An arginine on one of the target's loops, ringed by acidic side chains from the binder, is the most distinctive residue of this site. The target is a HAD superfamily hydrolase from Lactobacillaceae, and the starting design is an 80-residue minibinder. All structures and outcomes here come from computer prediction, with nothing measured at the bench.

Target sequence: MQQHPAAFDGAQAVLERVVAVGGHNYLMTHRNEQAQVYLQEAGLAQYFTDAVTAAQPFPRKPDPAALNYLLDKHQVDRRQAVMVGDRNLDIDAGHNAGIAGYLFDIDRLIHVTSTPEVQVTNLNELLPLVR

Starting binder: PPAPPGAPVNTIVLAYDPLLDLLAAPASPRFGPFLERVEGLSDEEQAREFREFMREEHGEDVDEEEARIAVALLRQYLAQ

Structure prediction before any mutation:
Amino acid sequence: MQQHPAAFDGAQAVLERVVAVGGHNYLMTHRNEQAQVYLQEAGLAQYFTDAVTAAQPFPRKPDPAALNYLLDKHQVDRRQAVMVGDRNLDIDAGHNAGIAGYLFDIDRLIHVTSTPEVQVTNLNELLPLVR
Amino acid sequence: PPAPPGAPVNTIVLAYDPLLDLLAAPASPRFGPFLERVEGLSDEEQAREFREFMREEHGEDVDEEEARIAVALLRQYLAQ
Repeated sequence: MQQHPAAFDGAQAVLERVVAVGGHNYLMTHRNEQAQVYLQEAGLAQYFTDAVTAAQPFPRKPDPAALNYLLDKHQVDRRQAVMVGDRNLDIDAGHNAGIAGYLFDIDRLIHVTSTPEVQVTNLNELLPLVR
Repeated sequence: PPAPPGAPVNTIVLAYDPLLDLLAAPASPRFGPFLERVEGLSDEEQAREFREFMREEHGEDVDEEEARIAVALLRQYLAQ
């Protein structure tokens, strides 16, 4: 069994809930394939439908190109989609792609310069929003 | 148009970063040298050392804000 920090609590439950309601999870990272290996080792890879990694030549966040690629490819209803990130540029990228931005700010360390629709310090706080 | 605050959602795009590396796998062997290096340092000093550690060991440029988050999460891992 893998052990996770308390801040990671709820990640599986949220990802599972999205799948259970007929939705999809996507990964967006500027890292290489190692990110996906870590998710597989954590038992979380099964909950993701697709990903954008450093292997694809998209402009960096907050440019919406990578998000638009995923959203268009999978015909995602933007009104039901959210970018969950831990940085202001994640929220800005979400907004530039026409989706909501949820800021995950575990210790309230972020000087918030974006306008997140929701701010959380624990991923379990997202469960009531996934329906 | 974006969902308003509190509206239901069914699609999540999760941003991946050094924070997610820490969260997705047990941290201890990967961060042992870092943990020894920062014992007794202030939060600001630990974040600065984390940035250098990630650059030296993983070739990753981590900004100060991301480093503060990552160190906070690593401490939570250790508290378990």

That arginine is R87, and it forms salt bridges with binder D63, E65 and E66. The binder's proline-rich opening loop leads into a strand, residues 11 to 15, that pairs with the target strands containing Y26 and V84. Its first and fourth helices supply further contacts. Each variant is built on and compared with the template, meaning the best design so far.

## Variant 1: L23Y

Binder L23, in the first helix, rests against target F8. How does tyrosine fare there?

Result: The variant is expected to be a weaker binder, and its placement on the target is uncertain. The rigid ring or its hydroxyl may fit poorly beside F8.

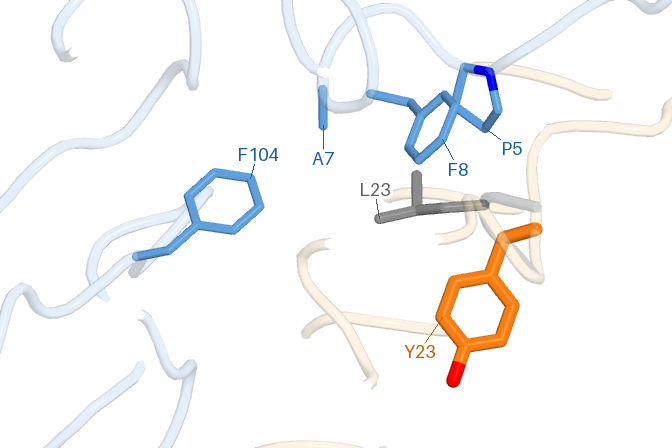
L23Y near target P5, A7, F8 and F104, with the old side chain gray, the new one orange and target residues blue. Each close-up shows one of several predicted models, with close polar atoms joined by dashes; the text goes by what most predictions agree on, which may be fewer bonds.

## Variant 2: P8I

In the binder's opening loop, P8 lies against target R131. What does a branched isoleucine do?

Result: Predicted binding is about the same. I8 also meets R131, so the contact does not seem to require proline's ring.

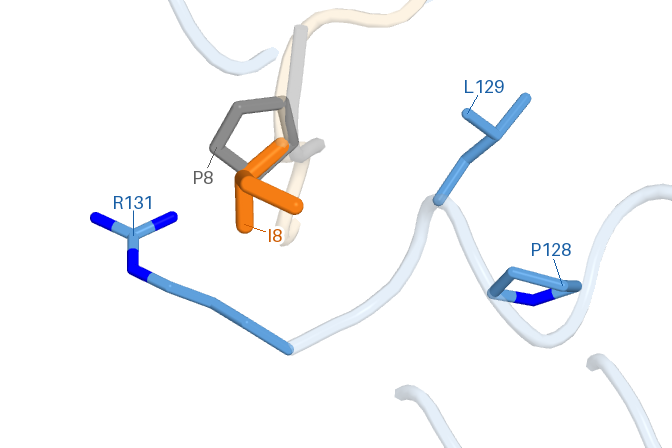
P8I beside target P128, L129 and R131.

## Variant 3: P5A

Binder P5, in the same loop, touches target E117. What happens when it becomes alanine?

Result: The replacement is computed to be neutral. A5 still reaches E117, suggesting that a methyl group is enough here.

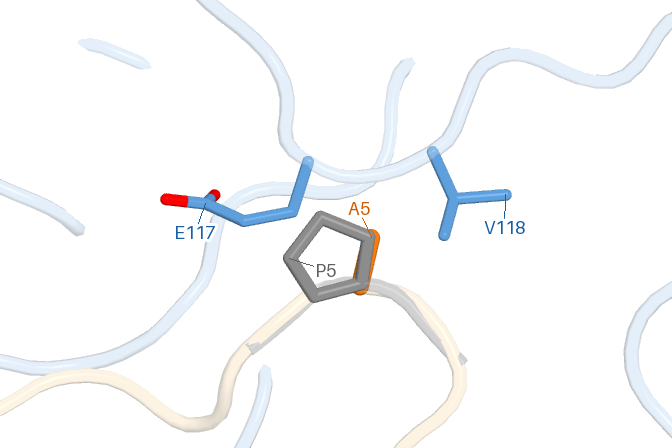
P5A beside target E117 and V118.

## Variant 4: P18D

Binder P18, near the start of the first helix, has no consistent target contact. How does aspartate compare?

Result: This is a predicted loss, with no reliable bound arrangement. The contacts do not explain it, though exchanging proline for an acid alters both backbone freedom and local charge.

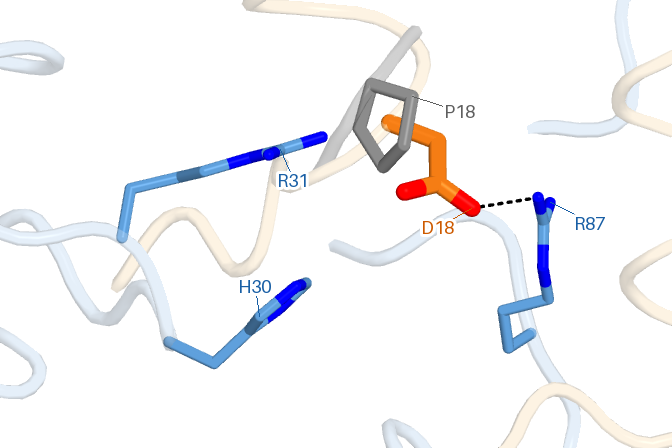
P18D with target H30, R31 and R87.

## Variant 5: P8H

The template still has P8 against target R131. What if this loop residue is a polar, aromatic histidine?

Result: Little change in binding is expected. H8 keeps the R131 contact. Binder N10 adds a hydrogen bond to target Q80, while binder P2 leaves target G98 and binder V9 leaves Q80. Position 8 appears tolerant of quite different side chains.

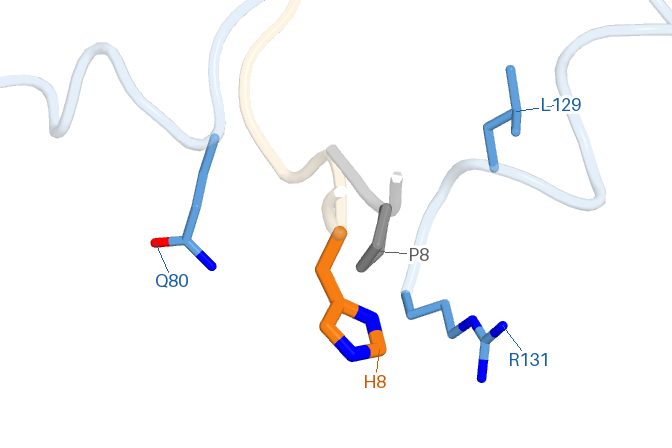
P8H near target Q80, L129 and R131.

## Variant 6: G6S

Binder G6, also in the opening loop, only grazes target V118, L129 and R131. What comes of giving it a serine side chain?

Result: The predicted effect is negligible. S6 finds no lasting partner, and the loop trades contacts with target G98, I99 and E117 for others with R79 and Q80. It may have several comparable ways to lie.

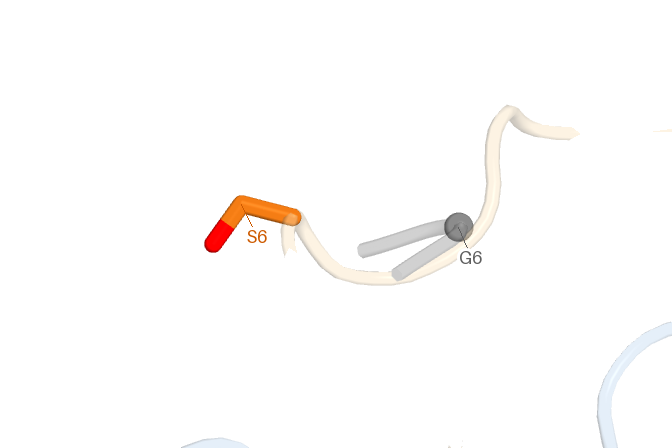
The G6S replacement, with no target residue close enough to draw.

## Variant 7: L23M

Binder L23 contacts target F8 from the first helix. How does flexible methionine do in its place?

Result: Binding is expected to stay level, although M23 holds no consistent target contact. Touching F8 from here seems dispensable, so tyrosine's trouble more likely came from its shape or polarity.

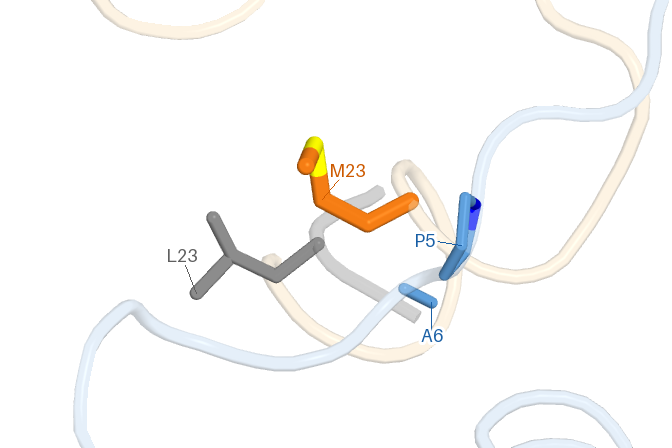
L23M with target P5 and A6.

## Variant 8: L14A

On the binder's strand, L14 makes backbone hydrogen bonds with target Y26 and M28, and its side chain meets F48 and V84. What follows from trimming it to alanine?

Result: The variant is expected to be a stronger binder and becomes the template. A14 keeps the backbone bonds but gives up the side-chain contacts. Elsewhere, binder V9 reaches target Y102, binder L19 reaches target F8, and binder I69 reaches target D86. Less bulk may let the binder settle more comfortably.

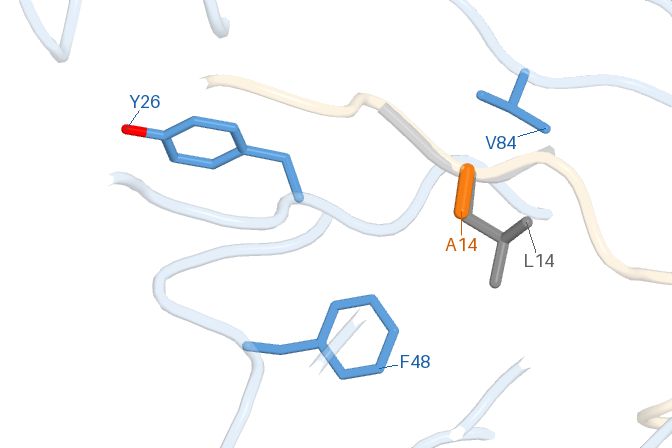
L14A among target Y26, F48 and V84.

## Variant 9: Q76D

Binder Q76, in the fourth helix, hydrogen-bonds to the backbone of target A6. What is the effect of a shorter, acidic aspartate?

Result: It is expected to hurt greatly, and the binder's position becomes uncertain. Aspartate cannot donate a hydrogen bond as glutamine does, and its charge may be repelled by nearby target D107.

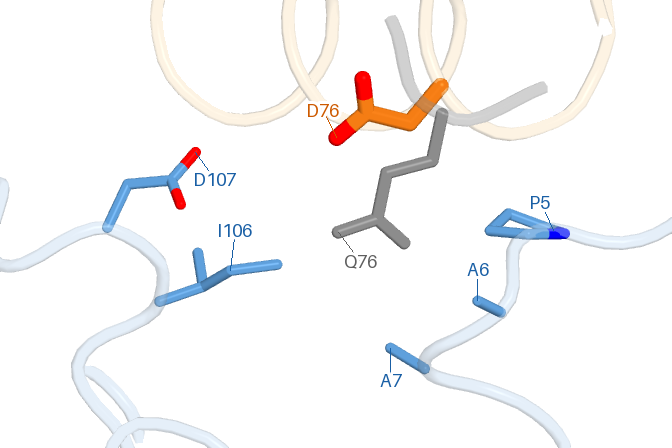
Q76D near target A6, A7, I106 and D107.

## Variant 10: N10Q

Just before the binder's strand, N10 forms backbone hydrogen bonds with target H24 and Q80 and leans on Q80. What does the extra methylene of glutamine do?

Result: The replacement is computed to be unfavorable. Q10 retains those contacts, but binder V9 loses its backbone bond to target R131 and binder I12 leaves target V82. Despite new contacts in the opening loop, the longer side chain may disturb the entry into the strand.

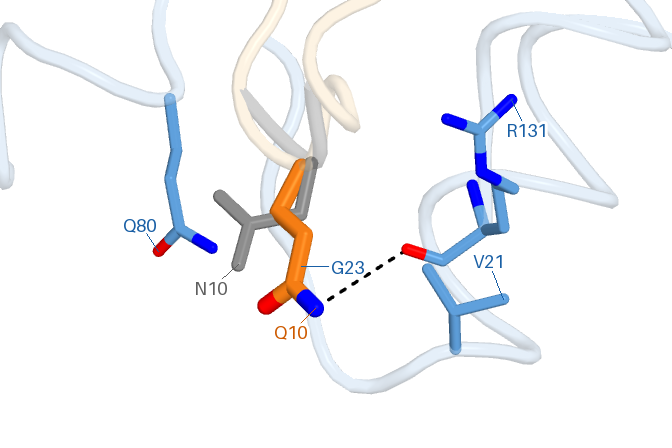
N10Q among target V21, G23, Q80 and R131.

## Variant 11: P26M

Binder P26, in the first helix, just brushes target Q2. How does methionine fare here?

Result: A large predicted gain makes this the new template. M26 itself has no regular partner. Binder D17 gains a hydrogen bond to the backbone of target H30, and binder Q80 engages target H4 and P5, while binder Q76 loses its bond to target A6. The benefit may be indirect: proline lacks the backbone NH used in helical hydrogen bonding, so removing it could steady the helix.

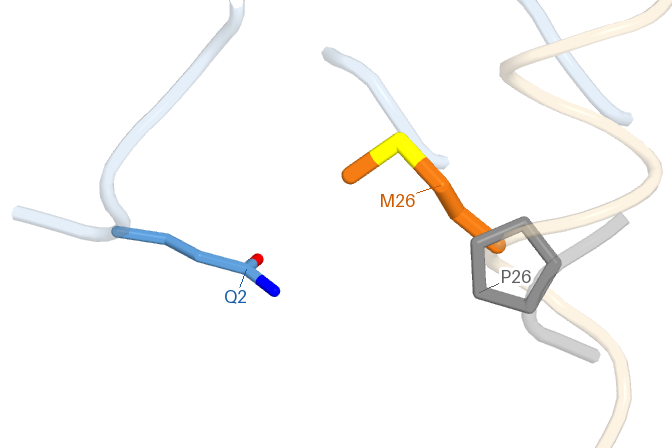
P26M beside target Q2.

## Variant 12: D61S

D61 sits in a binder loop with no persistent target contact. What happens when serine removes its charge?

Result: The prediction hardly moves. S61 is likewise unengaged, which probably explains the indifference, although binder Q80 slips off target P5.

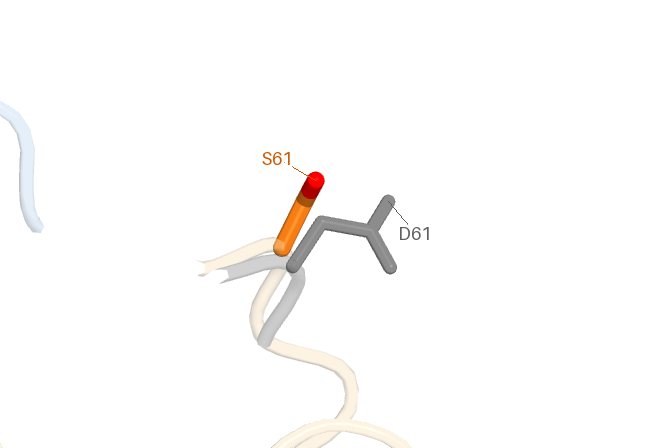
The D61S replacement, with no target residue within drawing range.

## Variant 13: I69Y

From the fourth helix, binder I69 presses against target D86 and R87. How does a larger tyrosine compare?

Result: A weaker binder is expected. Y69 keeps R87 and reaches target L109 and I110, but leaves D86. Binder E66 loses its salt bridge to R87, and binder Q80 its bond to the target A6 backbone. The ring may displace the helix at the expense of these polar contacts.

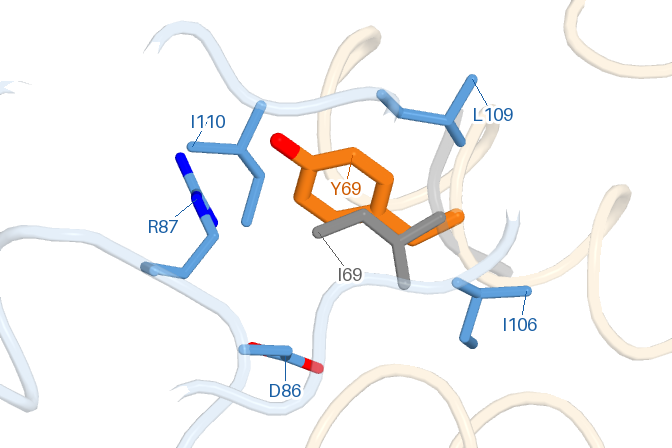
I69Y among target D86, R87, L109 and I110.

## Variant 14: Y16F

Binder Y16, between the strand and the first helix, contacts target A11 and V84. What does removing its hydroxyl do?

Result: Neither a gain nor a loss is predicted. F16 keeps both contacts and adds target L123, while binder Q80 leaves target P5. The hydroxyl seems to contribute little among these nonpolar neighbors.

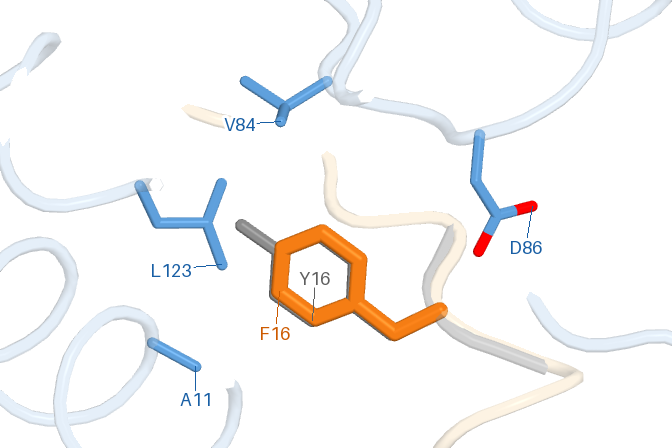
Y16F near target A11, V84, D86 and L123.

## Variant 15: D17Y

At the head of the first helix, binder D17 nestles against target T29 and H30, hydrogen-bonding to T29 and the H30 backbone. What if it becomes tyrosine?

Result: The predicted loss is large. Y17 still touches both and bonds to target K61, but the original hydrogen bonds disappear. Binder E66 also loses target H30 and its salt bridge to R87, and binder Y16 leaves target A11. A compact acid probably suits this polar, basic region better than a bulky ring.

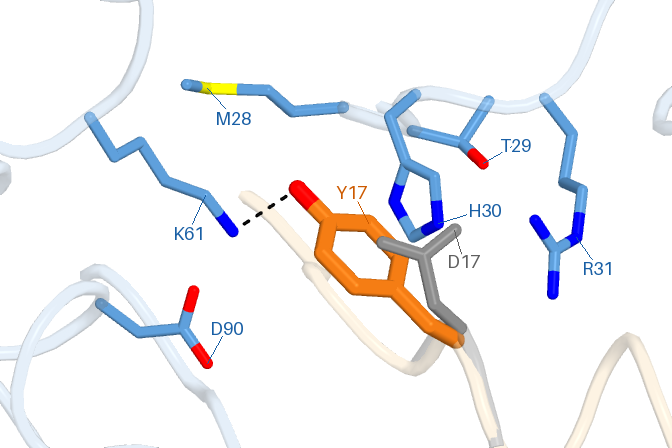
D17Y among target T29, H30, R31 and K61.

## Variant 16: V9L, A14I and I69F

Binder V9, in the opening loop, touches target Q80, V82 and Y102 and makes backbone bonds with L129 and R131. In the current template, strand residue A14 pairs with target Y26 and M28 and touches F48, while I69 meets target D86 and R87. What happens when all three grow?

Result: Together they are expected to hurt. The old contacts at these positions remain, with L9 adding packing against target L129 and F69 against L109 and I110. However, binder I12 and Y16 both leave target V84, and Y16 also leaves A11. Crowding is plausible, but no single replacement can be blamed.

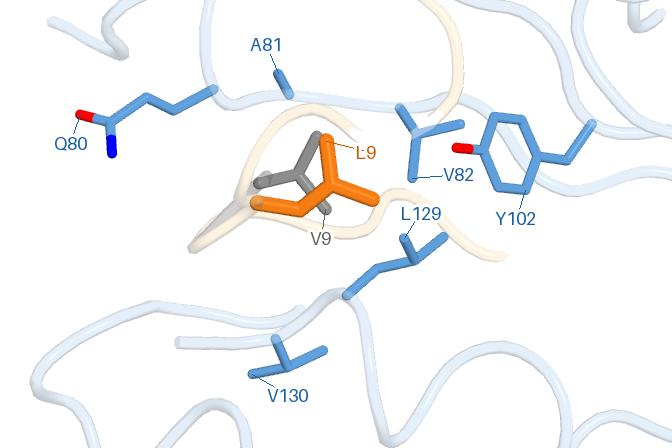
V9L near target Q80, V82, Y102 and L129.

## Variant 17: P2F

Near the tip of the opening loop, binder P2 lies on target G98, I99 and A100. How does phenylalanine perform?

Result: Computed binding is essentially unchanged. F2 adds target H95 and E117 to those contacts, while binder P1 leaves target R79. Extra contact at this tip seems to bring little.

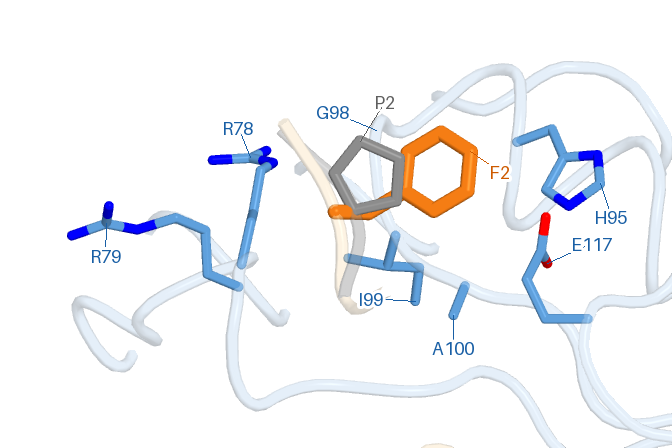
P2F near target H95, G98, I99, A100 and E117.

## Variant 18: Y16L, P18G and Q76H

In the template, binder Y16 meets target A11 and V84, and binder P18 now touches target D86. Binder Q76 touches target I106 and bonds to the backbone of target A7. What do leucine, glycine and histidine do together in these places?

Result: The combination is computed to be favorable and is carried forward. L16 leaves A11 but fits against target V84, G85, D86, F104 and L123. The G18 backbone hydrogen-bonds to D86, and H76 keeps I106 while bonding to target D107.

Binder D17 gains a backbone bond to D86 and a salt bridge to R87, though it loses its bond to target H30, and binder E65 loses its own bridge to R87. Leucine may suit the nonpolar patch, and glycine may bring the backbone closer, but the credit cannot be divided among the three.

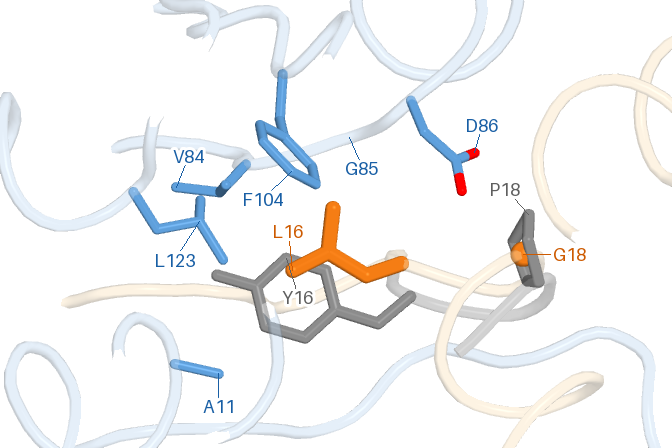
Y16L and P18G among target V84, G85, D86, F104 and L123.

## Variant 19: M26L

Binder M26, in the first helix, now rests on target P5. What changes with leucine?

Result: The two are predicted to bind about equally, so methionine stays. L26 contacts target F8 instead, and neighboring contacts shuffle, with binder R75 gaining a salt bridge to target D107. Both residues favor helices, consistent with the idea that removing proline was what mattered.

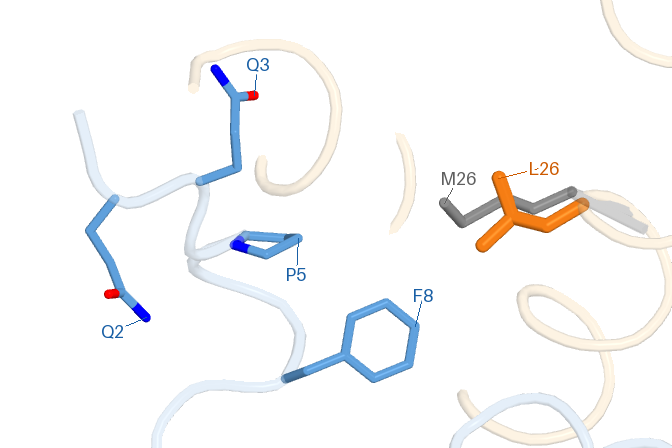
M26L near target Q2, Q3, P5 and F8.

## What this target wants

The best design is variant 18, carrying L14A, Y16L, P18G, P26M and Q76H. It is expected to be a much stronger binder than the start, and its interface is predicted with confidence.

Final binder: PPAPPGAPVNTIVAALDGLLDLLAAMASPRFGPFLERVEGLSDEEQAREFREFMREEHGEDVDEEEARIAVALLRHYLAQ

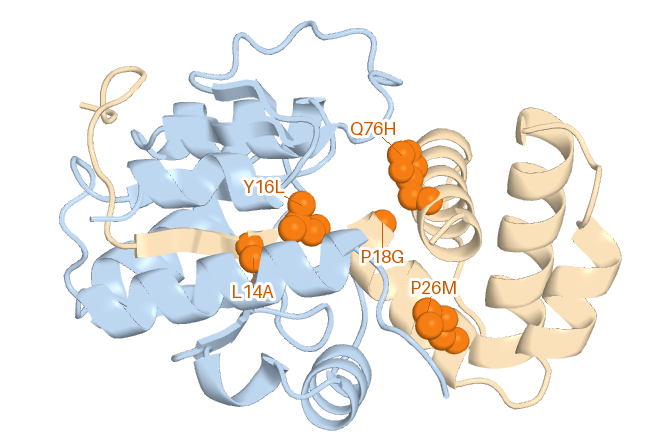
The final complex, with the target pale blue, the binder pale orange and side chains that differ from the start as orange spheres.

The predictions favor a binder whose residues 10 to 15 pair with the target's strands on both sides, with asparagine at 10, nonpolar I12 and V13, and a small side chain at 14. At the first helix, they favor aspartate at 17 facing target T29, K61 and R87, and a helix-friendly methionine or leucine at 26. Binder D63 and E66 complete the acidic surroundings of R87, with isoleucine at 69 alongside. As a set, they also favor leucine at 16 for the nonpolar patch around target V84, glycine at 18 beside target D86, and histidine at 76 bonding to target D107.

The replacements to avoid, by these predictions, are tyrosine at binder positions 17, 23 and 69, aspartate at 18 and 76, glutamine at 10, and the joint enlargement of 9, 14 and 69. Positions 2, 5, 6, 8 and 61 tolerate the replacements tried, with no predicted benefit.